Review of a nanobody design against a Micrococcales sensor histidine kinase

The target is a sensor histidine kinase from Micrococcales, possibly a single domain of it: MSAQPSTPTLTEAPDLGALLVDAVTVVAAAACRRSLLFTVDLDDEPLDLALPSAAWHDLVVSVLARAVATLPPGTEVALSLTRRAGLLTLRLSDTGPGVAPAASDGGITREAVEALGGGLEVTAVAGVGNVVGLTWSGGARGRHLTAV

The starting binder is a 125-residue nanobody: EVQLVESGGGVVQPGGSLRLSCAASGFIPEDNVLYWYRQAAGIERELIAAIFFDVIRIYVDSVKGRFTISRDNSENTMYLQMNSLRAEDTGLYYCARSEDLNFLHSVYGGKLDSWGQGTLVTVSS

Backbone model:
């Protein structure tokens, strides 16, 4: 057993899970000032889907920044990134009032997700809140956005 | 220079619980990232949870819903509550700290400023 730790060595390019955490880090100080609790759940098997990673990161930052700006203090925000059956899903939920910010912005988030070849779904639980899913398919058909 | 010491490891049956502690020798600012890593025999250490600003908690999917990271600044201690333990959770558990908020630097080759020596968790029937 090696009890003496060493700095982890980077052996692969960053995956989308790492980009999600980086996006959360961008808003972290503001989230703290607004007393927003973030829980981020990462898939153990990173997805190497060929998405425009910079554009994807910018989209996620914008979604998080809007949530931080609009949700009341004390709100809990849960994020998860998973891959199931070839579908990448970023789930966002919050304990705030009304409809989730990503679902109530006049279509701004939906349009941005669609520009990257994805979709937006809302799962509502009456009296409890909303869960927003942003989805992308990693497919043989080349459905991801190509930045040329 | 802050030193970290893990404790709370032991032998437990599947489905059991353990609470790990990471005691720091001094104050750790809230914008420092505190981590839990685990290492199974013959495998590189893997991140399992992190906390910073007391309000941002990060988990890998394999521990989601079963493990809870928390921090008590009055005791300079971080905790990992582990419930519903499985055989694949067996390993040496380390806590670590980074002053660098850039997650990519901390995880992918950045500098972790300090590590504990580890506490062993064994889950066996």
């Amino acid at each position: 057993m090696s009890a003496q730790p060493s700095t982890p060595t980077l052996t692969e390019a960053p995956d989308l899970g790492a980009l999600l955490v980086d996006a959360v880090t961008v808003v972290a100080a503001a989230a703290c000032r607004r007393s927003l609790l973030f829980t981020v759940d990462l898939d153990d098997e990173p997805l190497d889907l060929a998405l425009p990673s910079a554009a994807w990161h910018d989209l996620v930052v914008s979604v998080l920044a809007r949530a931080v700006a609009t949700l009341p203090p004390g709100t809990e925000v849960a994020l998860s990134l998973t891959r199931r059956a070839g579908l990448l899903t970023l789930r966002l939920s919050d304990t705030g009032p009304g409809v989730a910010p990503a679902a109530s912005d006049g279509g701004i988030t939906r349009e941005a997700v669609e520009a990257l070849g994805g979709g937006l779904e809302v799962t509502a639980v009456a009296g409890v809140g909303n869960v927003v899913g942003l989805t992308w398919s990693g497919g043989a058909r080349g459905r991801h956005l190509t930045a040329v | 220079e802050v030193q970290l010491v893990e404790s709370g490891g032991g032998v437990v049956q599947p489905g059991g619980s353990l609470r790990l502690s990471c005691a720091a020798s001094g104050f750790i600012p809230e914008d420092n990232v505190l981590y839990w890593y685990r290492q199974a025999a013959g495998i590189e250490r893997e991140l399992i949870a992190a906390i910073f600003f007391d309000v941002i908690r990060i988990y890998v999917d394999s521990v989601k819903g079963r493990f809870t990271i928390s921090r008590d600044n009055s005791e300079n201690t971080m905790y990992l509550q582990m419930n519903s333990l499985r055989a694949e959770d067996t390993g040496l558990y380390y806590c670590a700290r980074s002053e660098d908020l850039n997650f990519l630097h901390s995880v992918y080759g950045g500098k972790l400023d300090s590590w504990g020596q580890g506490t062993l968790v064994t889950v066996s029937s």

The site combines a target helix, running roughly from Gly17 to Cys32, with a strand from Leu37 to Leu42. Nearby target loops carry the acidic Asp15, Asp43 and Asp44. In the nanobody, numbered sequentially along its chain, CDR2 residues Val55, Arg57 and Tyr59 form backbone hydrogen bonds with the strand. Ile56 and Ile58 reach between strand and helix, Phe52 and Phe53 lie against the helix, and CDR3 meets the helix's first turns and the loop before them.

All structures and binding effects here are computed, and none has been tested by experiment. Each variant is made from and compared with the working design, the best so far, which is initially the starting nanobody.

For the D54G, V55I and G109P variant, predicted affinity declines. Binder Ile55 keeps the valine's contacts and adds target Ala31, Gly54 loses a glancing contact with target Leu37, and position 109 has no lasting contact either way. The binder shifts on the target. Adding one glycine and turning another into proline may alter the loops, but the three effects cannot be separated.

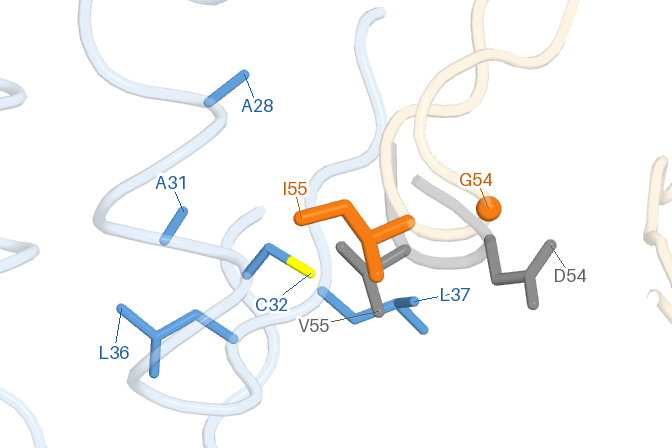
V55I and D54G near target Ala31, Cys32 and Leu37, with old side chains gray, new ones orange and target residues blue. In every panel, a dashed line is a polar contact in that particular model; the text goes by what most predictions agree on, which may be fewer bonds.

With F52T and F53Y, the binder appears in the model to bind much less tightly. Both phenylalanines rest on target Ala28, with Phe53 also covering Ala29 and Cys32, whereas the variant has no reliable placement. Removing one ring and adding a hydroxyl to the other may suit this nonpolar patch poorly.

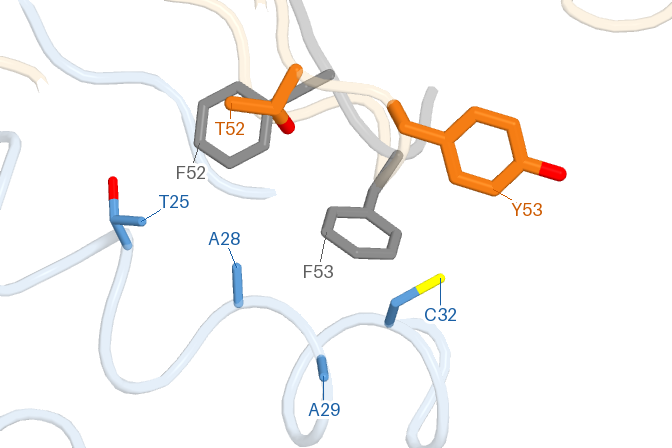
F52T and F53Y beside target Thr25, Ala28, Ala29 and Cys32.

The expected effect of I56F is much weaker binding. Binder Ile56 fits among target Val24, Ala28 and Phe38, and with phenylalanine the complex cannot be modelled confidently. Since both side chains are hydrophobic, the likely problem is the ring's size or shape.

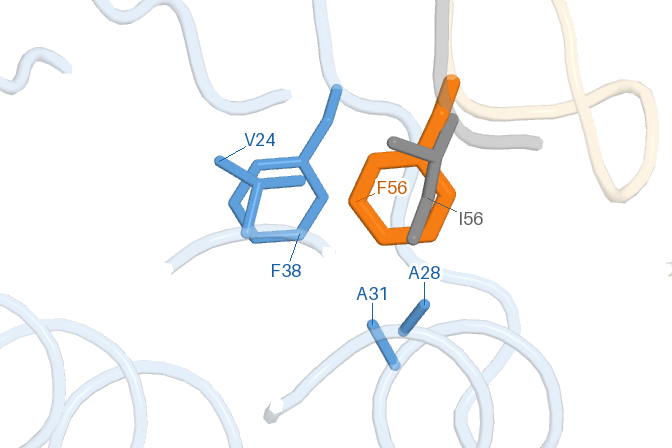
I56F among target Val24, Ala28, Ala31 and Phe38.

The binder is changed by F103L and K111V, and predicted binding is impaired. Leu103 touches target Val21 as the phenylalanine does, and position 111 stays out of steady contact. The binder moves, however, and its Val55 leaves target Leu37. The contacts do not show which mutation is responsible.

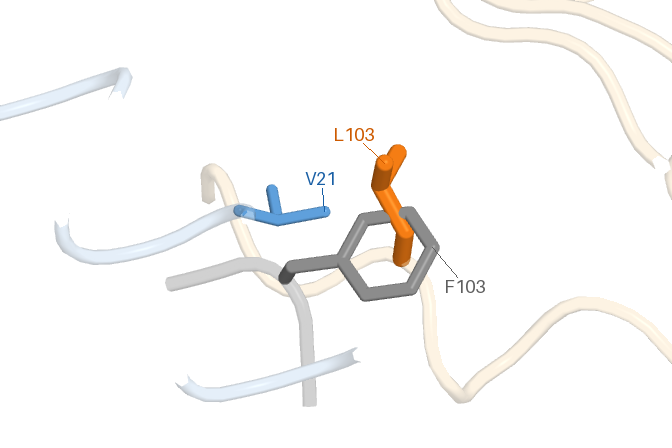
F103L at target Val21, with the old binder overlaid on the new pose.

With D54W and I56Y, the binder is predicted to bind far less avidly. Binder Asp54 only grazes target Leu37, while Ile56 sits between helix and strand. No dependable complex emerges, which fits the idea that position 56 lacks room for a ring, although the tryptophan may contribute.

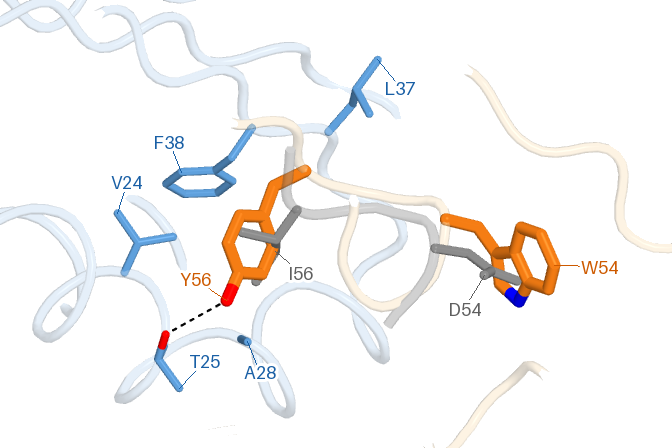
D54W and I56Y near target Val24, Ala28, Leu37 and Phe38.

For I56F with F103L, the computed effect is strongly unfavorable. The original residues meet target Val24, Ala28 and Phe38, and Val21, respectively, but the variant's placement is too uncertain to assign contacts. I56F alone does the same, and Leu103 evidently offers no rescue.

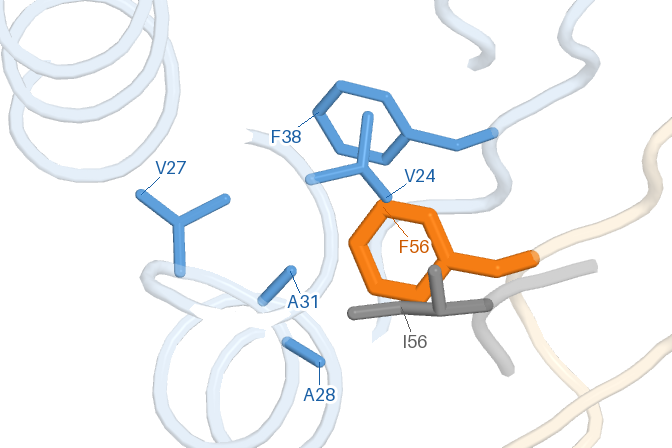
I56F with target Val24, Val27, Ala28, Ala31 and Phe38.

For the I56L, F103P and Y108I variant, predicted affinity falls sharply. Besides altering two hydrophobic contacts, it removes binder Tyr108, which touches target Leu10 and hydrogen-bonds to Asp15. The model finds no convincing arrangement. Proline may distort CDR3, so this says little about leucine at 56 by itself.

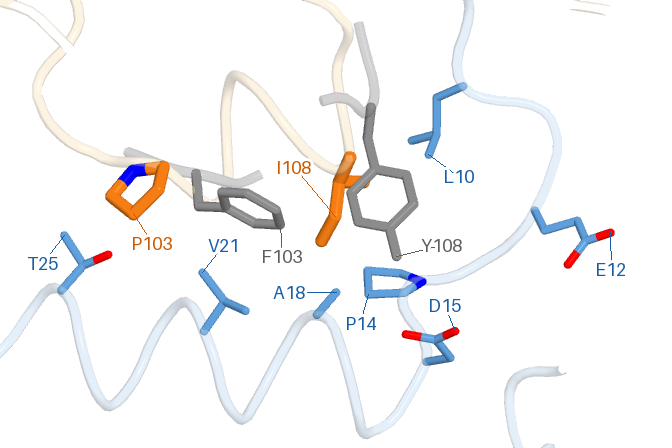
F103P and Y108I near target Leu10, Asp15 and Val21, with the variant overlaid on the earlier design's pose.

With I58D, the modelled binder appears to bind much less tightly. Binder Ile58 lies against target Val21, Val40 and Leu42, and the aspartate variant has no well-defined position. Burying a charge among these hydrocarbon side chains would probably strip away its water without supplying a polar partner.

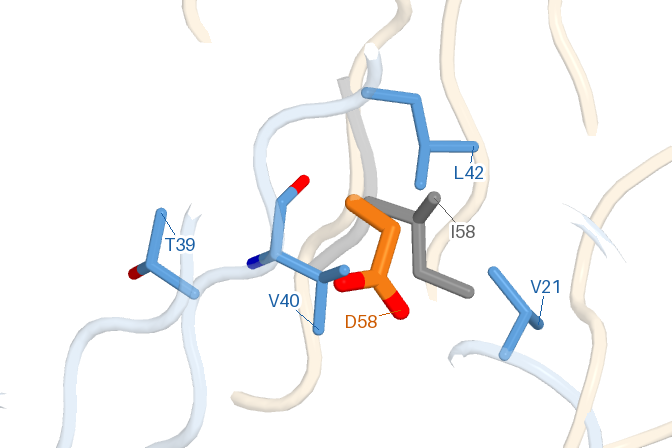
I58D near target Val21, Val40 and Leu42, with the variant overlaid on the earlier design's pose.

The expected effect of Y59M and L112P is weaker binding. Met59 keeps the backbone hydrogen bonds to target Val40 and Leu42 but loses the tyrosine's contact with Thr39. The binder shifts, and its Phe53 leaves target Ala29. Position 112 has no steady contact before or after, though proline could act through loop shape.

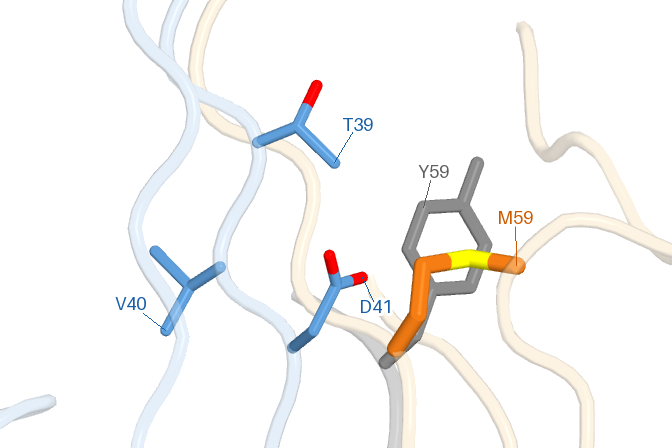
Y59M alongside target Thr39, Val40 and Asp41.

The binder is changed by L104Q, and predicted binding is enhanced. Leucine touches target Pro14 and Ala18, while glutamine keeps only Ala18. Neighboring binder Phe103 gains contact with target Leu42 and a hydrogen bond from its backbone to Asp22, while binder Phe53 loses target Ala29 and Cys32. A better-seated CDR3 may outweigh those losses. This variant becomes the working design.

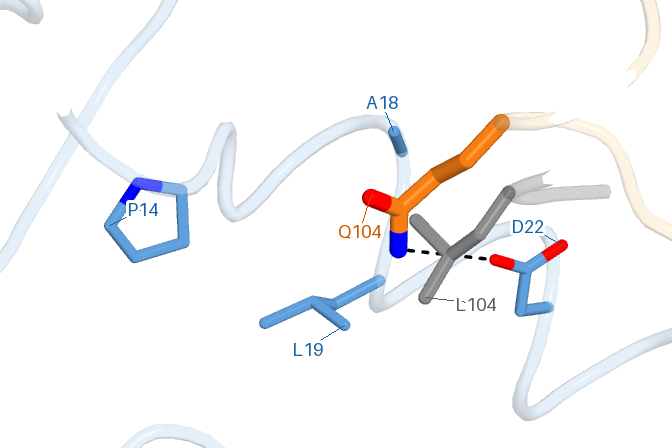
L104Q near target Pro14, Ala18, Leu19 and Asp22.

With D54S and V107R, the model suggests the binder may well bind more avidly. Binder Val107 has no lasting contact, but arginine forms a salt bridge with target Asp15 and hydrogen bonds to the backbone of Asp43 and Asp44. Binder Phe52 and Phe53 also gain helix contacts. Ser54, like the aspartate, only brushes target Leu37, so the long, positive arginine is the likelier cause, though it is not tested alone. Both mutations join L104Q in the working design.

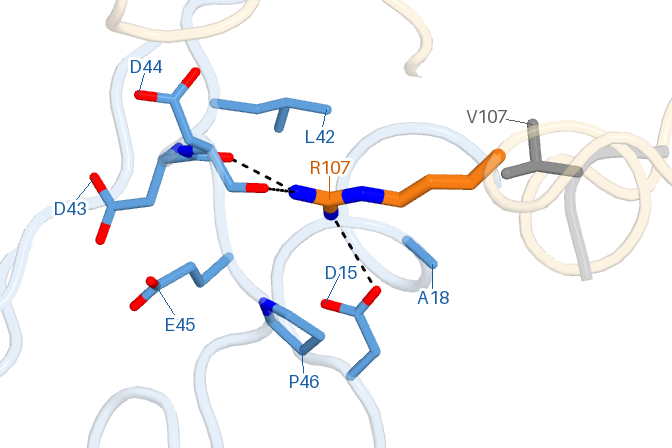
V107R with target Asp15, Leu42, Asp43 and Asp44.

For F103Y with R107S, the computed effect is strongly unfavorable. Serine loses the arginine's links to both acidic loops. Tyr103 keeps target Ala18 and Val21 but loses Leu42 and the hydrogen bond to Asp22, and the binder shifts. Either set of losses could matter.

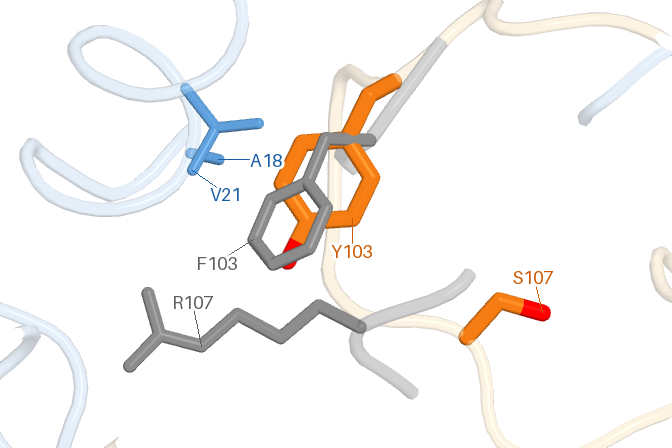
F103Y and R107S with target Ala18 and Val21, the old binder overlaid on the new pose.

For the I58M variant, predicted affinity drops steeply. Methionine meets the same target residues, Val21, Val40 and Leu42, and a hydrogen bond to target Asp44 passes from binder Ser62 to the backbone of Asp61. These contacts do not explain so large a drop. The pocket may prefer isoleucine's compact, branched shape.

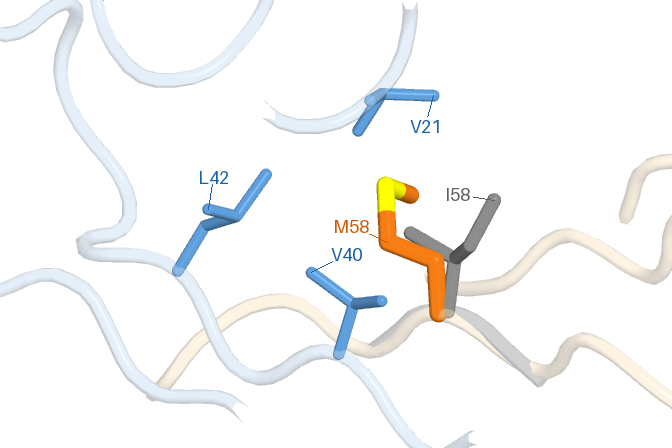
I58M among target Val21, Val40 and Leu42.

With F53R and I56V, the modelled binder appears to bind about as tightly as before. Arg53 retains target Ala28 and Ala29 but loses Cys32, and the smaller Val56 retains Val24 but loses Ala28 and Phe38. Shrinking position 56 seems easier to accommodate than adding a ring, at least in this pairing. The working design stays as it is.

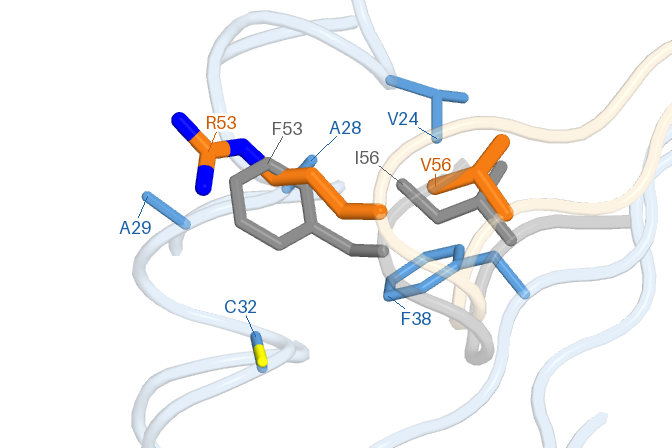
F53R and I56V near target Val24, Ala28, Ala29, Cys32 and Phe38.

The expected effect of I58S and Y108H is much weaker binding. Binder Tyr108 by now only skims target Pro46, whereas Ile58 still occupies the hydrophobic pocket. The variant cannot be placed reliably. Small, polar serine is the more plausible cause, given the other substitutions at 58.

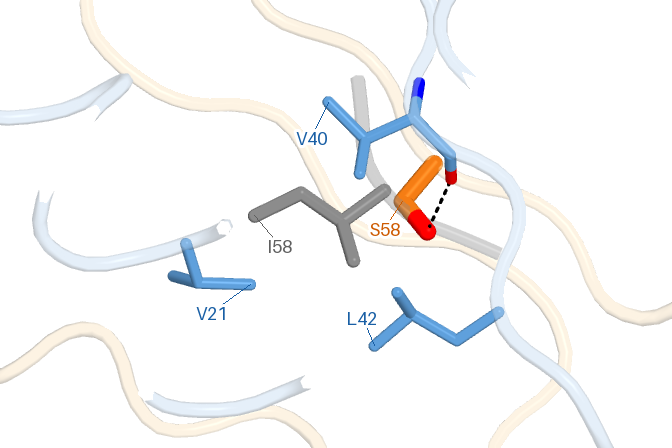
I58S facing target Val21, Val40 and Leu42.

The binder is changed by F53G and R107N, and predicted binding is severely impaired. Neither new residue holds a target contact, so the ring on the helix and the salt bridge to target Asp15 disappear together. Binder Phe52, Val55 and Ile56 also lose target Thr25, Leu37 and Phe38, respectively, suggesting a wider loosening.

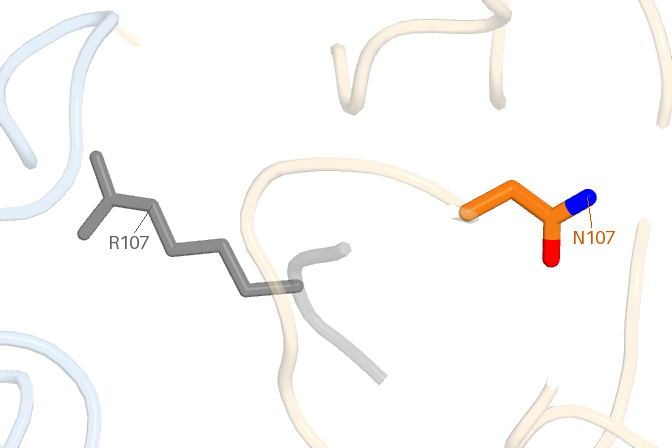
R107N, with the old binder overlaid on the new pose and no target residue near enough to draw.

With F53R alone, the binder is predicted to bind less avidly. Of target Ala28, Ala29 and Cys32, arginine keeps only Ala28, and binder Ile56 loses target Phe38. A nonpolar ring probably covers this patch better. Since F53R with I56V is about neutral, valine seems to compensate in that setting, for reasons the contacts leave unclear.

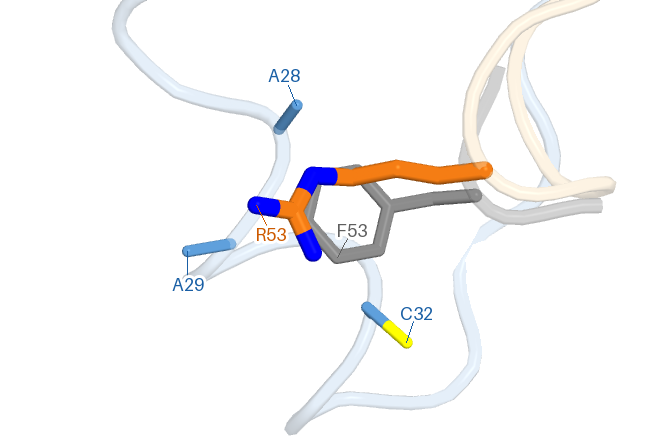
F53R over target Ala28, Ala29 and Cys32.

For F52M, R57M and F103M together, the computed effect is favorable. Met52 keeps target Thr25 but loses Ala28. Met57 preserves the contact with target Leu37 and the backbone bonds to Phe38 and Val40. Met103 keeps target Ala18, Val21 and Leu42 without the bond to Asp22, and binder Arg107 gains target Leu42. Flexible methionines may fit these surfaces more comfortably, but no single mutation can be credited. All three are kept.

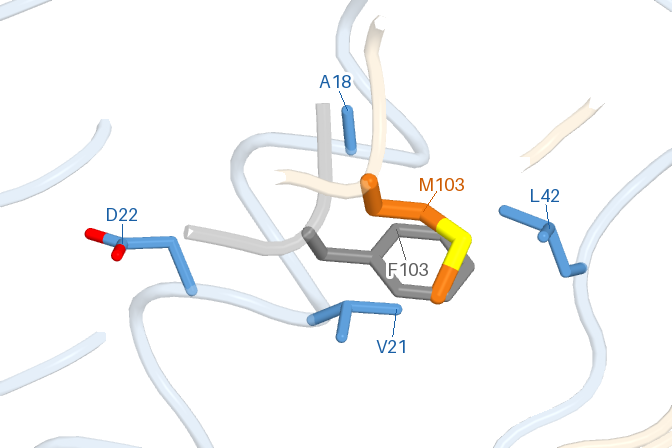
F103M near target Ala18, Val21, Asp22 and Leu42.

The resulting design is the best overall, carrying F52M, D54S, R57M, F103M, L104Q and V107R, and it is predicted to bind far better than the start: EVQLVESGGGVVQPGGSLRLSCAASGFIPEDNVLYWYRQAAGIERELIAAIMFSVIMIYVDSVKGRFTISRDNSENTMYLQMNSLRAEDTGLYYCARSEDLNMQHSRYGGKLDSWGQGTLVTVSS

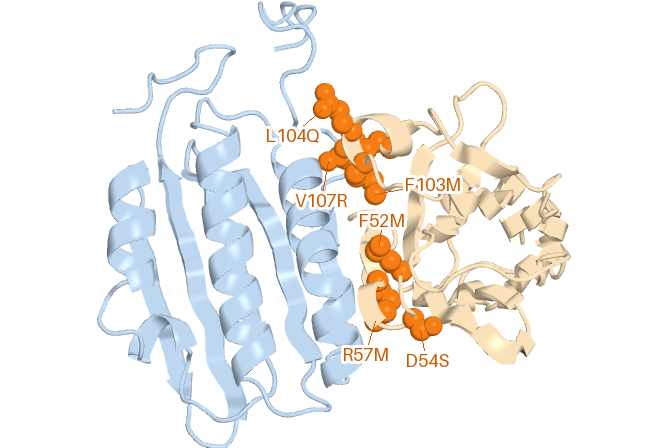
The final complex, with the target pale blue, the binder pale orange and side chains that differ from the start as orange spheres.

The predictions favor a binder whose CDR2 pairs with the target strand through the backbones of positions 55, 57 and 59, with compact hydrophobic side chains at 56 and 58. Isoleucine is preferred at 58 over even methionine. Isoleucine also suits 56, where valine is tolerated alongside Arg53. Phenylalanine is favored at 53, over target Ala28, Ala29 and Cys32, and methionines serve well together at 52, 57 and 103. Framework Lys64 keeps a salt bridge to target Asp41, though no variant tests its value.

In CDR3, the predictions favor a nonpolar side chain at 103 spanning target Ala18, Val21 and Leu42, glutamine at 104, and arginine at 107 reaching target Asp15 and the backbone of Asp43. They argue against aromatic rings at 56, charged or small polar residues at 58 and, on the evidence of combined mutations, glycine at 53 or a short, neutral replacement for Arg107.